The target is a type I restriction enzyme R protein N-terminal domain-containing protein from Cytophagales.

Target sequence: MQHLELPEFDHQIKKQDDKLWIFDILRKKYIFLTPEEFVRQNLIHYLIQYHHYPKALIKVETGLKYDKRQKRSDIVVYDRAGQIFLIIECKAMHIKIGQDTLEQVSAYNHVLKAQYIMVTNGQHYLVYATDHESKKYQLLDQIPTFPTVIH

Starting minibinder sequence: MSVLRWILNFVKIIIKALYSEDLSEKELKKKIKKVFKLAVKMVKDALKDDDVEIDEEDFEEVIELVSDFDGKFSKKIKKILKEYKKKKKK

This is the structural model for those sequences.
Amino acid sequence: MQHLELPEFDHQIKKQDDKLWIFDILRKKYIFLTPEEFVRQNLIHYLIQYHHYPKALIKVETGLKYDKRQKRSDIVVYDRAGQIFLIIECKAMHIKIGQDTLEQVSAYNHVLKAQYIMVTNGQHYLVYATDHESKKYQLLDQIPTFPTVIH
Amino acid sequence: MSVLRWILNFVKIIIKALYSEDLSEKELKKKIKKVFKLAVKMVKDALKDDDVEIDEEDFEEVIELVSDFDGKFSKKIKKILKEYKKKKKK
Repeated sequence: MQHLELPEFDHQIKKQDDKLWIFDILRKKYIFLTPEEFVRQNLIHYLIQYHHYPKALIKVETGLKYDKRQKRSDIVVYDRAGQIFLIIECKAMHIKIGQDTLEQVSAYNHVLKAQYIMVTNGQHYLVYATDHESKKYQLLDQIPTFPTVIH
Repeated sequence: MSVLRWILNFVKIIIKALYSEDLSEKELKKKIKKVFKLAVKMVKDALKDDDVEIDEEDFEEVIELVSDFDGKFSKKIKKILKEYKKKKKK
């Protein structure tokens, strides 16, 4: 399990309907502020600014999992061919991540066929390269580099 | 970033937003109390993981922030962290 060293990012916060909302730079709207959402929004800034992921290829997708008990939002990074490059499940900063967290993400990856899957709570992360033919996952030691298109 | 630094940053951004609102002193205190109650719960849940490490600088900053507002929460945080340090000393 690798350490995640995020710097502090500036965020726009507003109060509406007696609740606090954080601005999502991808969807260009305010989202209800929770500990998990705070981790997700910081990770979005980190991917863009420090890993140089193209902002236009990063989406937040809701309802990707088949667990009916809760709706979950995931960061989904597409490659330039329109395939899913990386799916990231964010947990709140105080929640432990481990093998059971990976099993939750991997359960629906058979449908989504992402090249990489990642889980994080902001402190630590697990990133796996997937091989859909062998159904094996290979643990990586770093967040994957976004591929350069060569033509 | 440590779990305590994450919780601290989350709490700070909420408190900053609340102070920028036109709230009465009573309303502000009520909302800040709820934020610290959540923070205490988050610290307790985080420390259930035996592999969690606490940076002493982050610990002191949490105590200072809470002490400026409510001594009860400061005492709760100090107790939780003392129990954590005892568990780590084996």

Every structure and effect described here is a prediction, and none rests on a binding measurement.

The first variant combines F10Y in the binder's helix 1 with M42E in helix 2, and is predicted to bind far more weakly than the starting design, which remains the baseline. F10 and M42 both rest against target P35 and M93, whereas the variant has no reliable bound structure. Burying a charge there could be costly, but the two replacements cannot be separated.

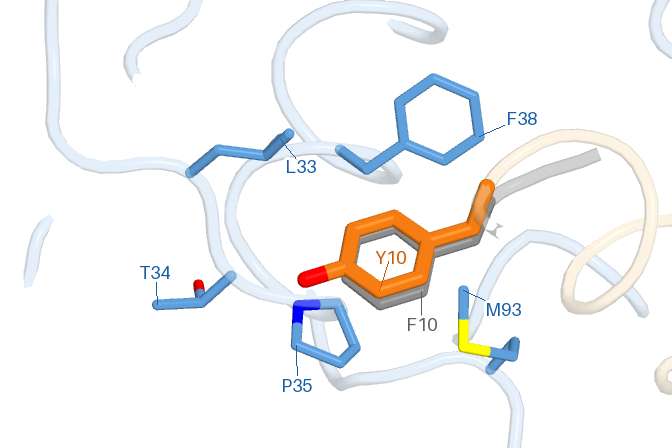
F10Y beside target L33, T34, P35, F38 and M93, with the old side chain in gray, the new in orange and the target in blue. The close-ups each come from a single predicted structure, whose polar contacts are dashed; the description keeps to bonds found in a majority of the models.

With R5F in helix 1 and L23A in a loop, predicted affinity decreases sharply. The original residues only graze target E8 and K15, respectively, so their contacts do not explain why the variant cannot be docked with confidence. The baseline stands.

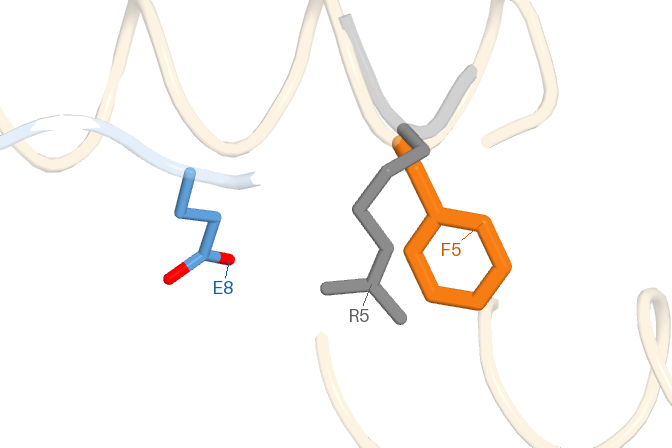
R5F and target E8.

F10H alone is predicted to destabilize the complex severely and is discarded. The phenylalanine lies against target L33, T34, P35, F38 and M93, while the histidine variant finds no dependable placement. This largely nonpolar patch probably needs a larger, more hydrophobic ring than imidazole.

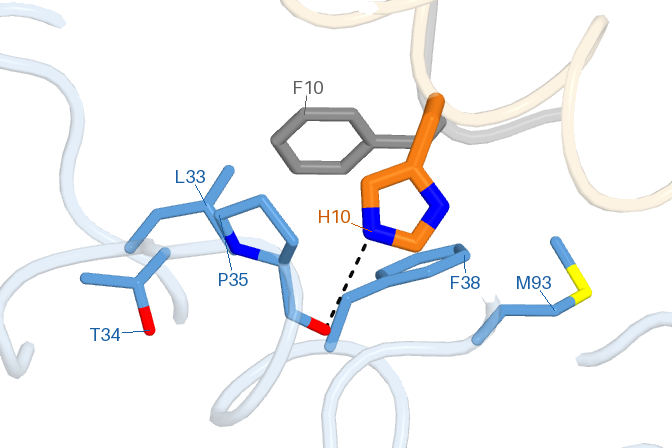
F10H with target L33, T34, P35, F38 and M93.

Pairing N9R in helix 1 with D50P in a loop increases predicted affinity, and both replacements enter the baseline. N9 hydrogen-bonds to target E8. The longer arginine instead reaches the backbone of target L6 and P7, while still lying against E8 and F38. Position 50 makes no lasting contact, so the new hydrogen bonds are the likelier cause, although proline may help by stiffening the loop.

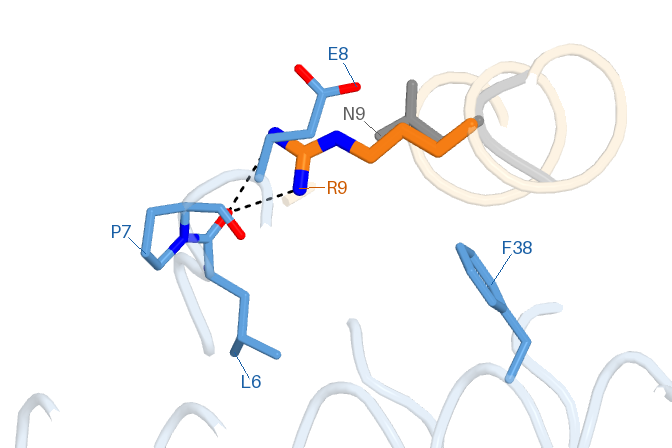
N9R with target L6, P7, E8 and F38.

V3S, near the start of helix 1, is predicted to weaken binding greatly, leaving the baseline unchanged. Valine fits against target M93, H94 and Q123. Serine trades that packing for additional hydrogen bonds to Q123 and the M93 backbone, which apparently cannot make up for the lost nonpolar surface.

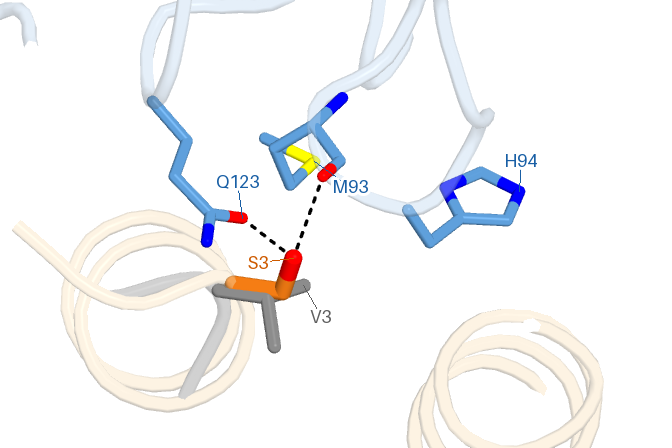
V3S with target M93, H94 and Q123.

The variant carrying V3A and the loop replacement V52F is predicted to bind more weakly and is set aside. Alanine retains a backbone hydrogen bond to target Q123 but loses the valine's packing, and F52 gains no steady partner. Either replacement may contribute.

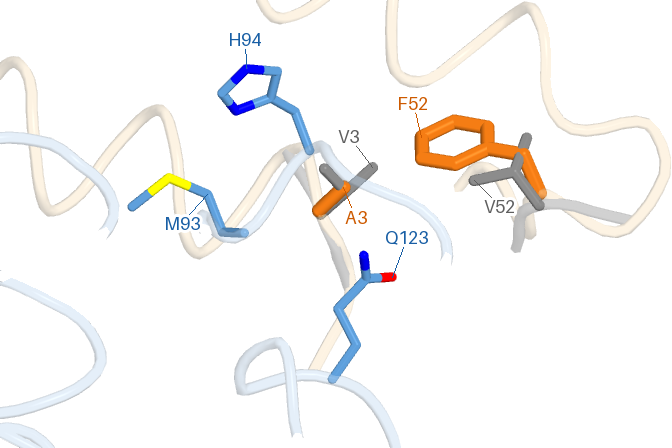
V3A and V52F with target M93, H94 and Q123.

For A46S in helix 2 together with V52A, predicted affinity decreases steeply, and neither is retained. A46 sits against target H94 and V52 brushes Q123, but neither new residue stays in contact. Binder V3 also loses its packing on Q123, suggesting that this end of the interface loosens.

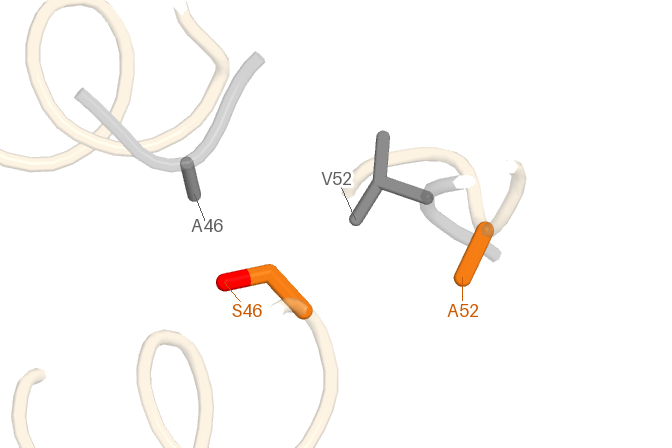
A46S and V52A, with the old binder superimposed on the new pose and no target residue near enough to draw.

The loop replacement E53W is predicted to stabilize the complex and joins the baseline. Glutamate only skims target H3, whereas tryptophan lies against H3, E5 and Q123, and its backbone hydrogen-bonds to Q123. The added surface seems to outweigh the contacts lost between binder M1 and target E5, and the lost hydrogen bond from binder V3 to Q123.

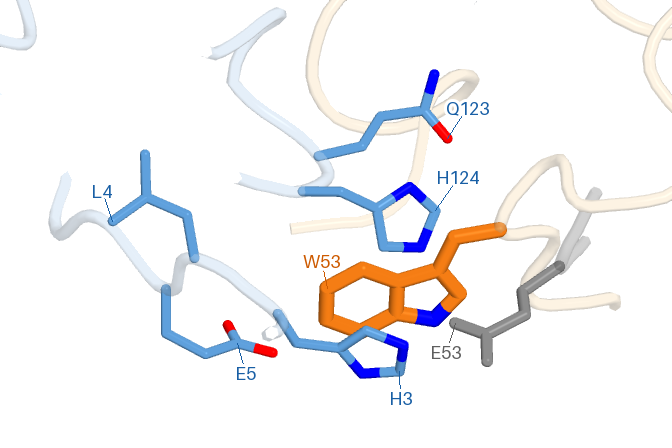
E53W with target H3, L4, E5, Q123 and H124.

Combining W6M in helix 1 with V52F gives a large decrease in predicted affinity, so the baseline holds. W6 contacts target L6, F38, V39, N42, M93 and G122, and hydrogen-bonds to the G122 backbone. Methionine reaches only L6, F38 and M93. F52 now lies along target H94, I95, K96, Q123 and H124, but binder V3 loses M93 and H94, so the new contacts may come at the expense of established ones.

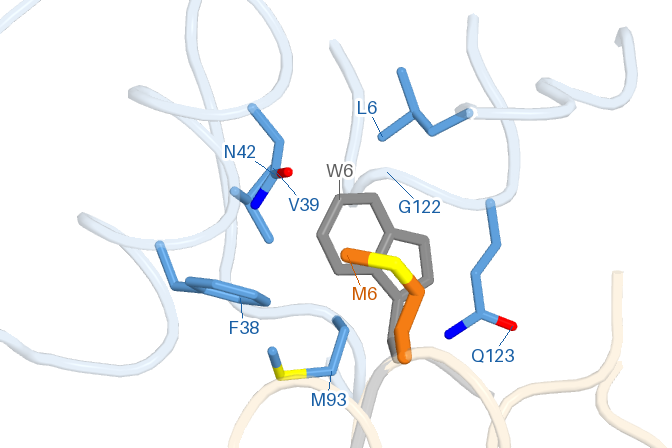
W6M with target L6, F38, V39, N42, M93, G122 and Q123.

A variant with M1Q at the N terminus and A46P in helix 2 is predicted to bind much more weakly and is not adopted. The backbone pairing of M1 with target L4 gives way to hydrogen bonds with E5 and L6. P46 still touches target H94, but proline lacks the amide hydrogen needed within a helix and may distort it. Their separate effects are unknown.

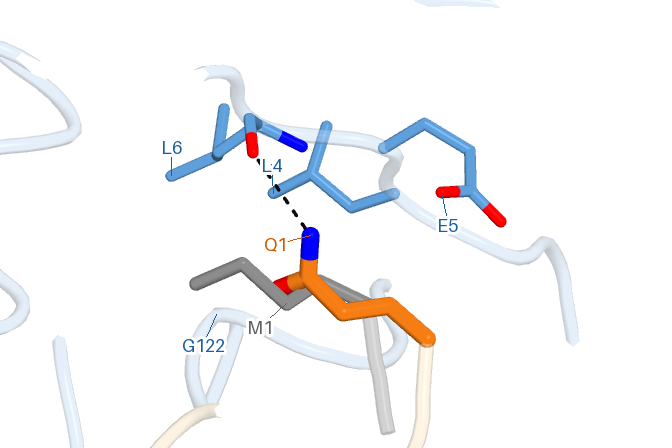
M1Q with target L4, E5, L6 and G122.

Together, V3L and the loop replacement D49E are predicted to destabilize the complex strongly, and both are dropped. Leucine keeps target M93 and H94 but meets Q123 only through a backbone hydrogen bond, while binder W53 loses target E5. E49 adds a salt bridge to target K96. These modest shifts do not readily account for so large a loss.

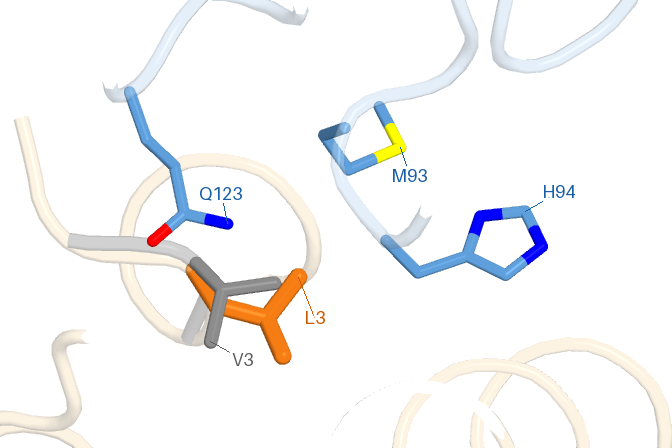
V3L with target M93, H94 and Q123.

When W6M is made alone, predicted affinity decreases, and the baseline keeps its tryptophan. Methionine again loses target V39, N42 and G122. Although hydrophobic, it presumably cannot fill the space occupied by the indole, and it cannot donate the hydrogen bond to G122.

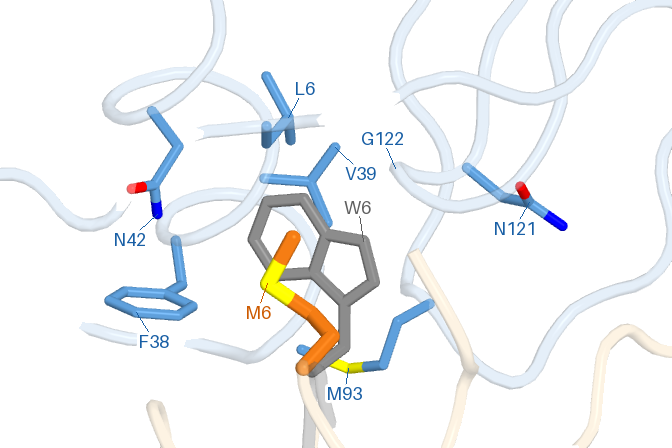
W6M with target L6, F38, V39, N42, M93, N121 and G122.

V52F on its own is predicted to bind more weakly than the baseline and is rejected. Valine lightly touches target Q123 and H124, whereas phenylalanine holds no stable contact. Binder M42 also loses target P35 and M93, hinting that the bulky ring disturbs how helix 2 sits.

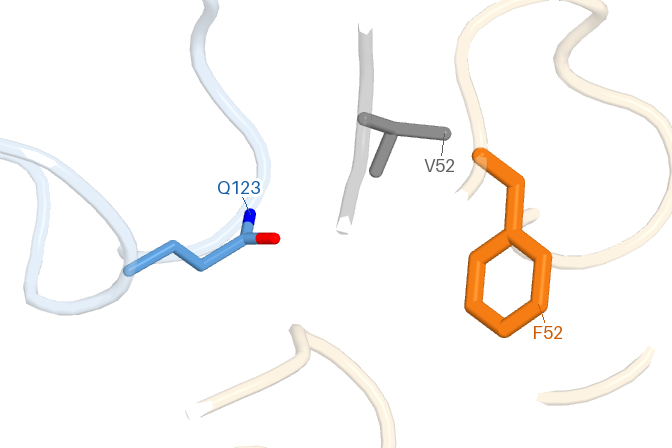
V52F and target Q123.

F10Y with the loop replacement E21D leaves predicted affinity essentially unchanged, and the baseline is kept. Tyrosine covers the same target patch as phenylalanine, while D21 stays against target K15 and adds a salt bridge to it. The hydroxyl thus appears tolerable, which points toward M42E in the first variant, although the backgrounds differ.

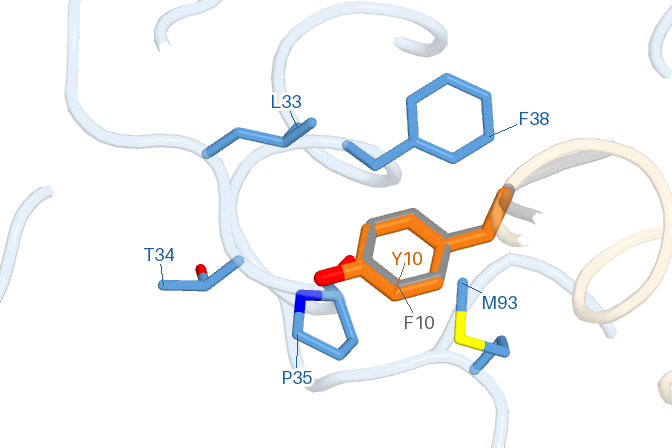
F10Y with target L33, T34, P35, F38 and M93.

The loop replacements L23V and V52T are jointly predicted to destabilize the complex and are not carried forward. V23 loses the slight contact with target K15, and T52 grazes Q123 but no longer H124. The neighboring binder residue W53 stops packing against target E5 and Q123, which may explain the decrease.

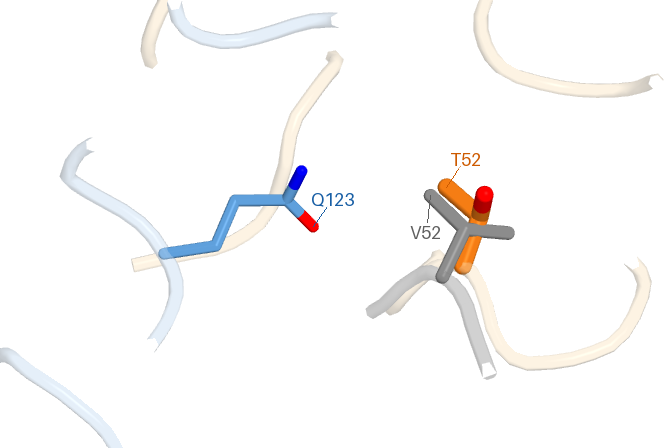
V52T and target Q123.

With D45A in helix 2, predicted affinity decreases, so aspartate stays in the baseline. Both side chains make only glancing contact with target H94. Binder W53 loses target E5, but the local contacts offer no clear explanation.

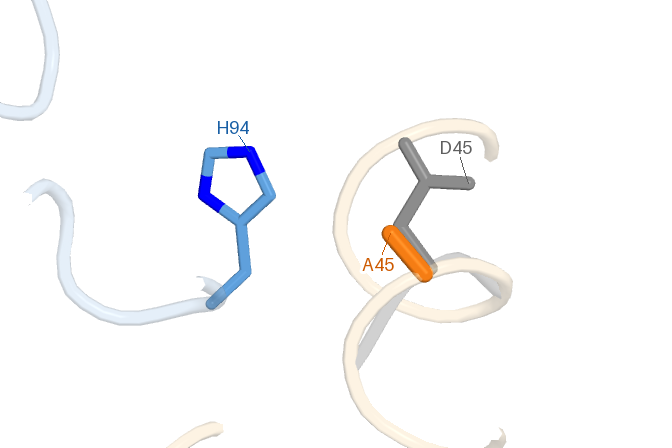
D45A and target H94.

I13L in helix 1 makes no appreciable difference to predicted affinity, and the baseline is unaltered. Both isomers lie against target H11, I13 and F38, suggesting that this site accepts either branching pattern.

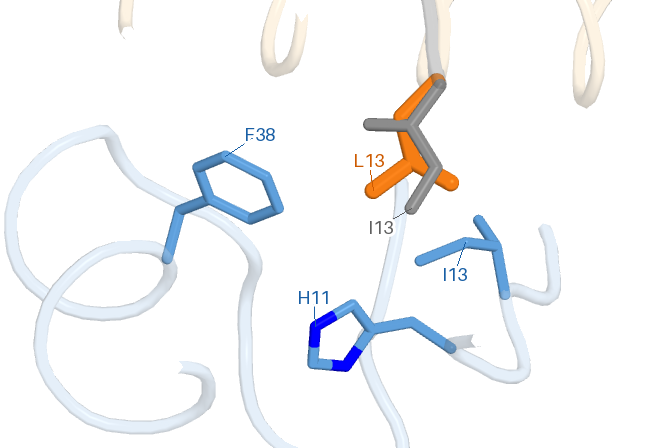
I13L with target H11, I13 and F38.

The variant combining K31D in helix 2 with V62L in helix 3 is predicted to bind more tightly and becomes the baseline. K31 forms a salt bridge with target D18 but lies near the like-charged K15. Aspartate reverses this, pairing with K15 while lying near D18. Binder I14 gains target L33, whereas W53 loses H3 and E5. Position 62 has no persistent target contact, so the gain could reflect better charge pairing, altered packing within the binder, or both.

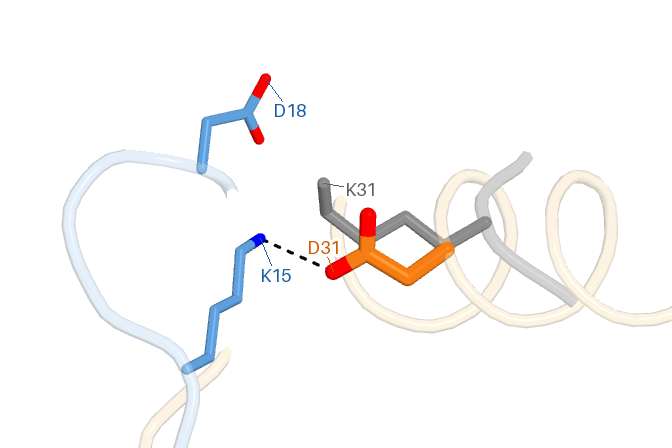
K31D with target K15 and D18.

This variant is the best overall. It carries N9R, K31D, D50P, E53W and V62L, and is predicted, with a confidently modelled interface, to bind far more tightly than the starting design.

Final sequence: MSVLRWILRFVKIIIKALYSEDLSEKELKKDIKKVFKLAVKMVKDALKDPDVWIDEEDFEELIELVSDFDGKFSKKIKKILKEYKKKKKK

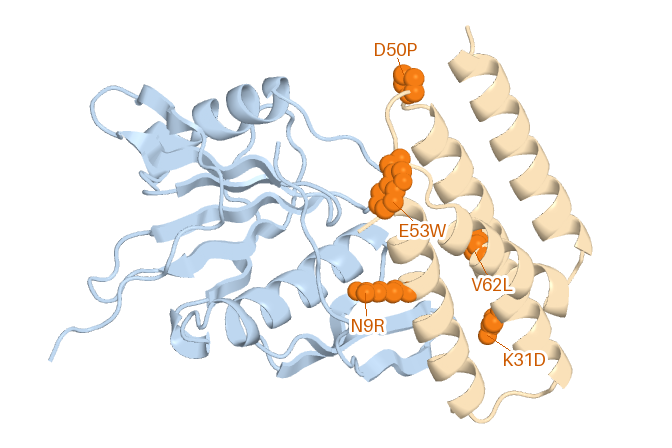
The final complex, with the target in pale blue, the binder in pale orange and side chains that differ from the start as orange spheres.

The predictions favor a binder whose first helix presents hydrophobic side chains to the target surface around F38 and M93. Position 6 calls for tryptophan, with its hydrogen bond to target G122, and position 10 for phenylalanine or perhaps tyrosine. Valine suits position 3, beside target H94 and Q123, and either isoleucine or leucine serves at 13. On helix 2, M42, D45 and A46 are best preserved against target H94.

At the margins, the favored designs have arginine at 9, reaching the target backbone, and aspartate at 31, facing target K15, although neither was tested alone. Tryptophan at 53 increases predicted affinity when introduced, but is not among the main contacts of the final model. The predictions argue against serine at 3, methionine at 6, histidine at 10, alanine at 45 and phenylalanine at 52, and more tentatively against a charge at 42 or proline at 46. Additional hydrogen bonds or salt bridges are not expected to compensate for lost packing in the center of this interface.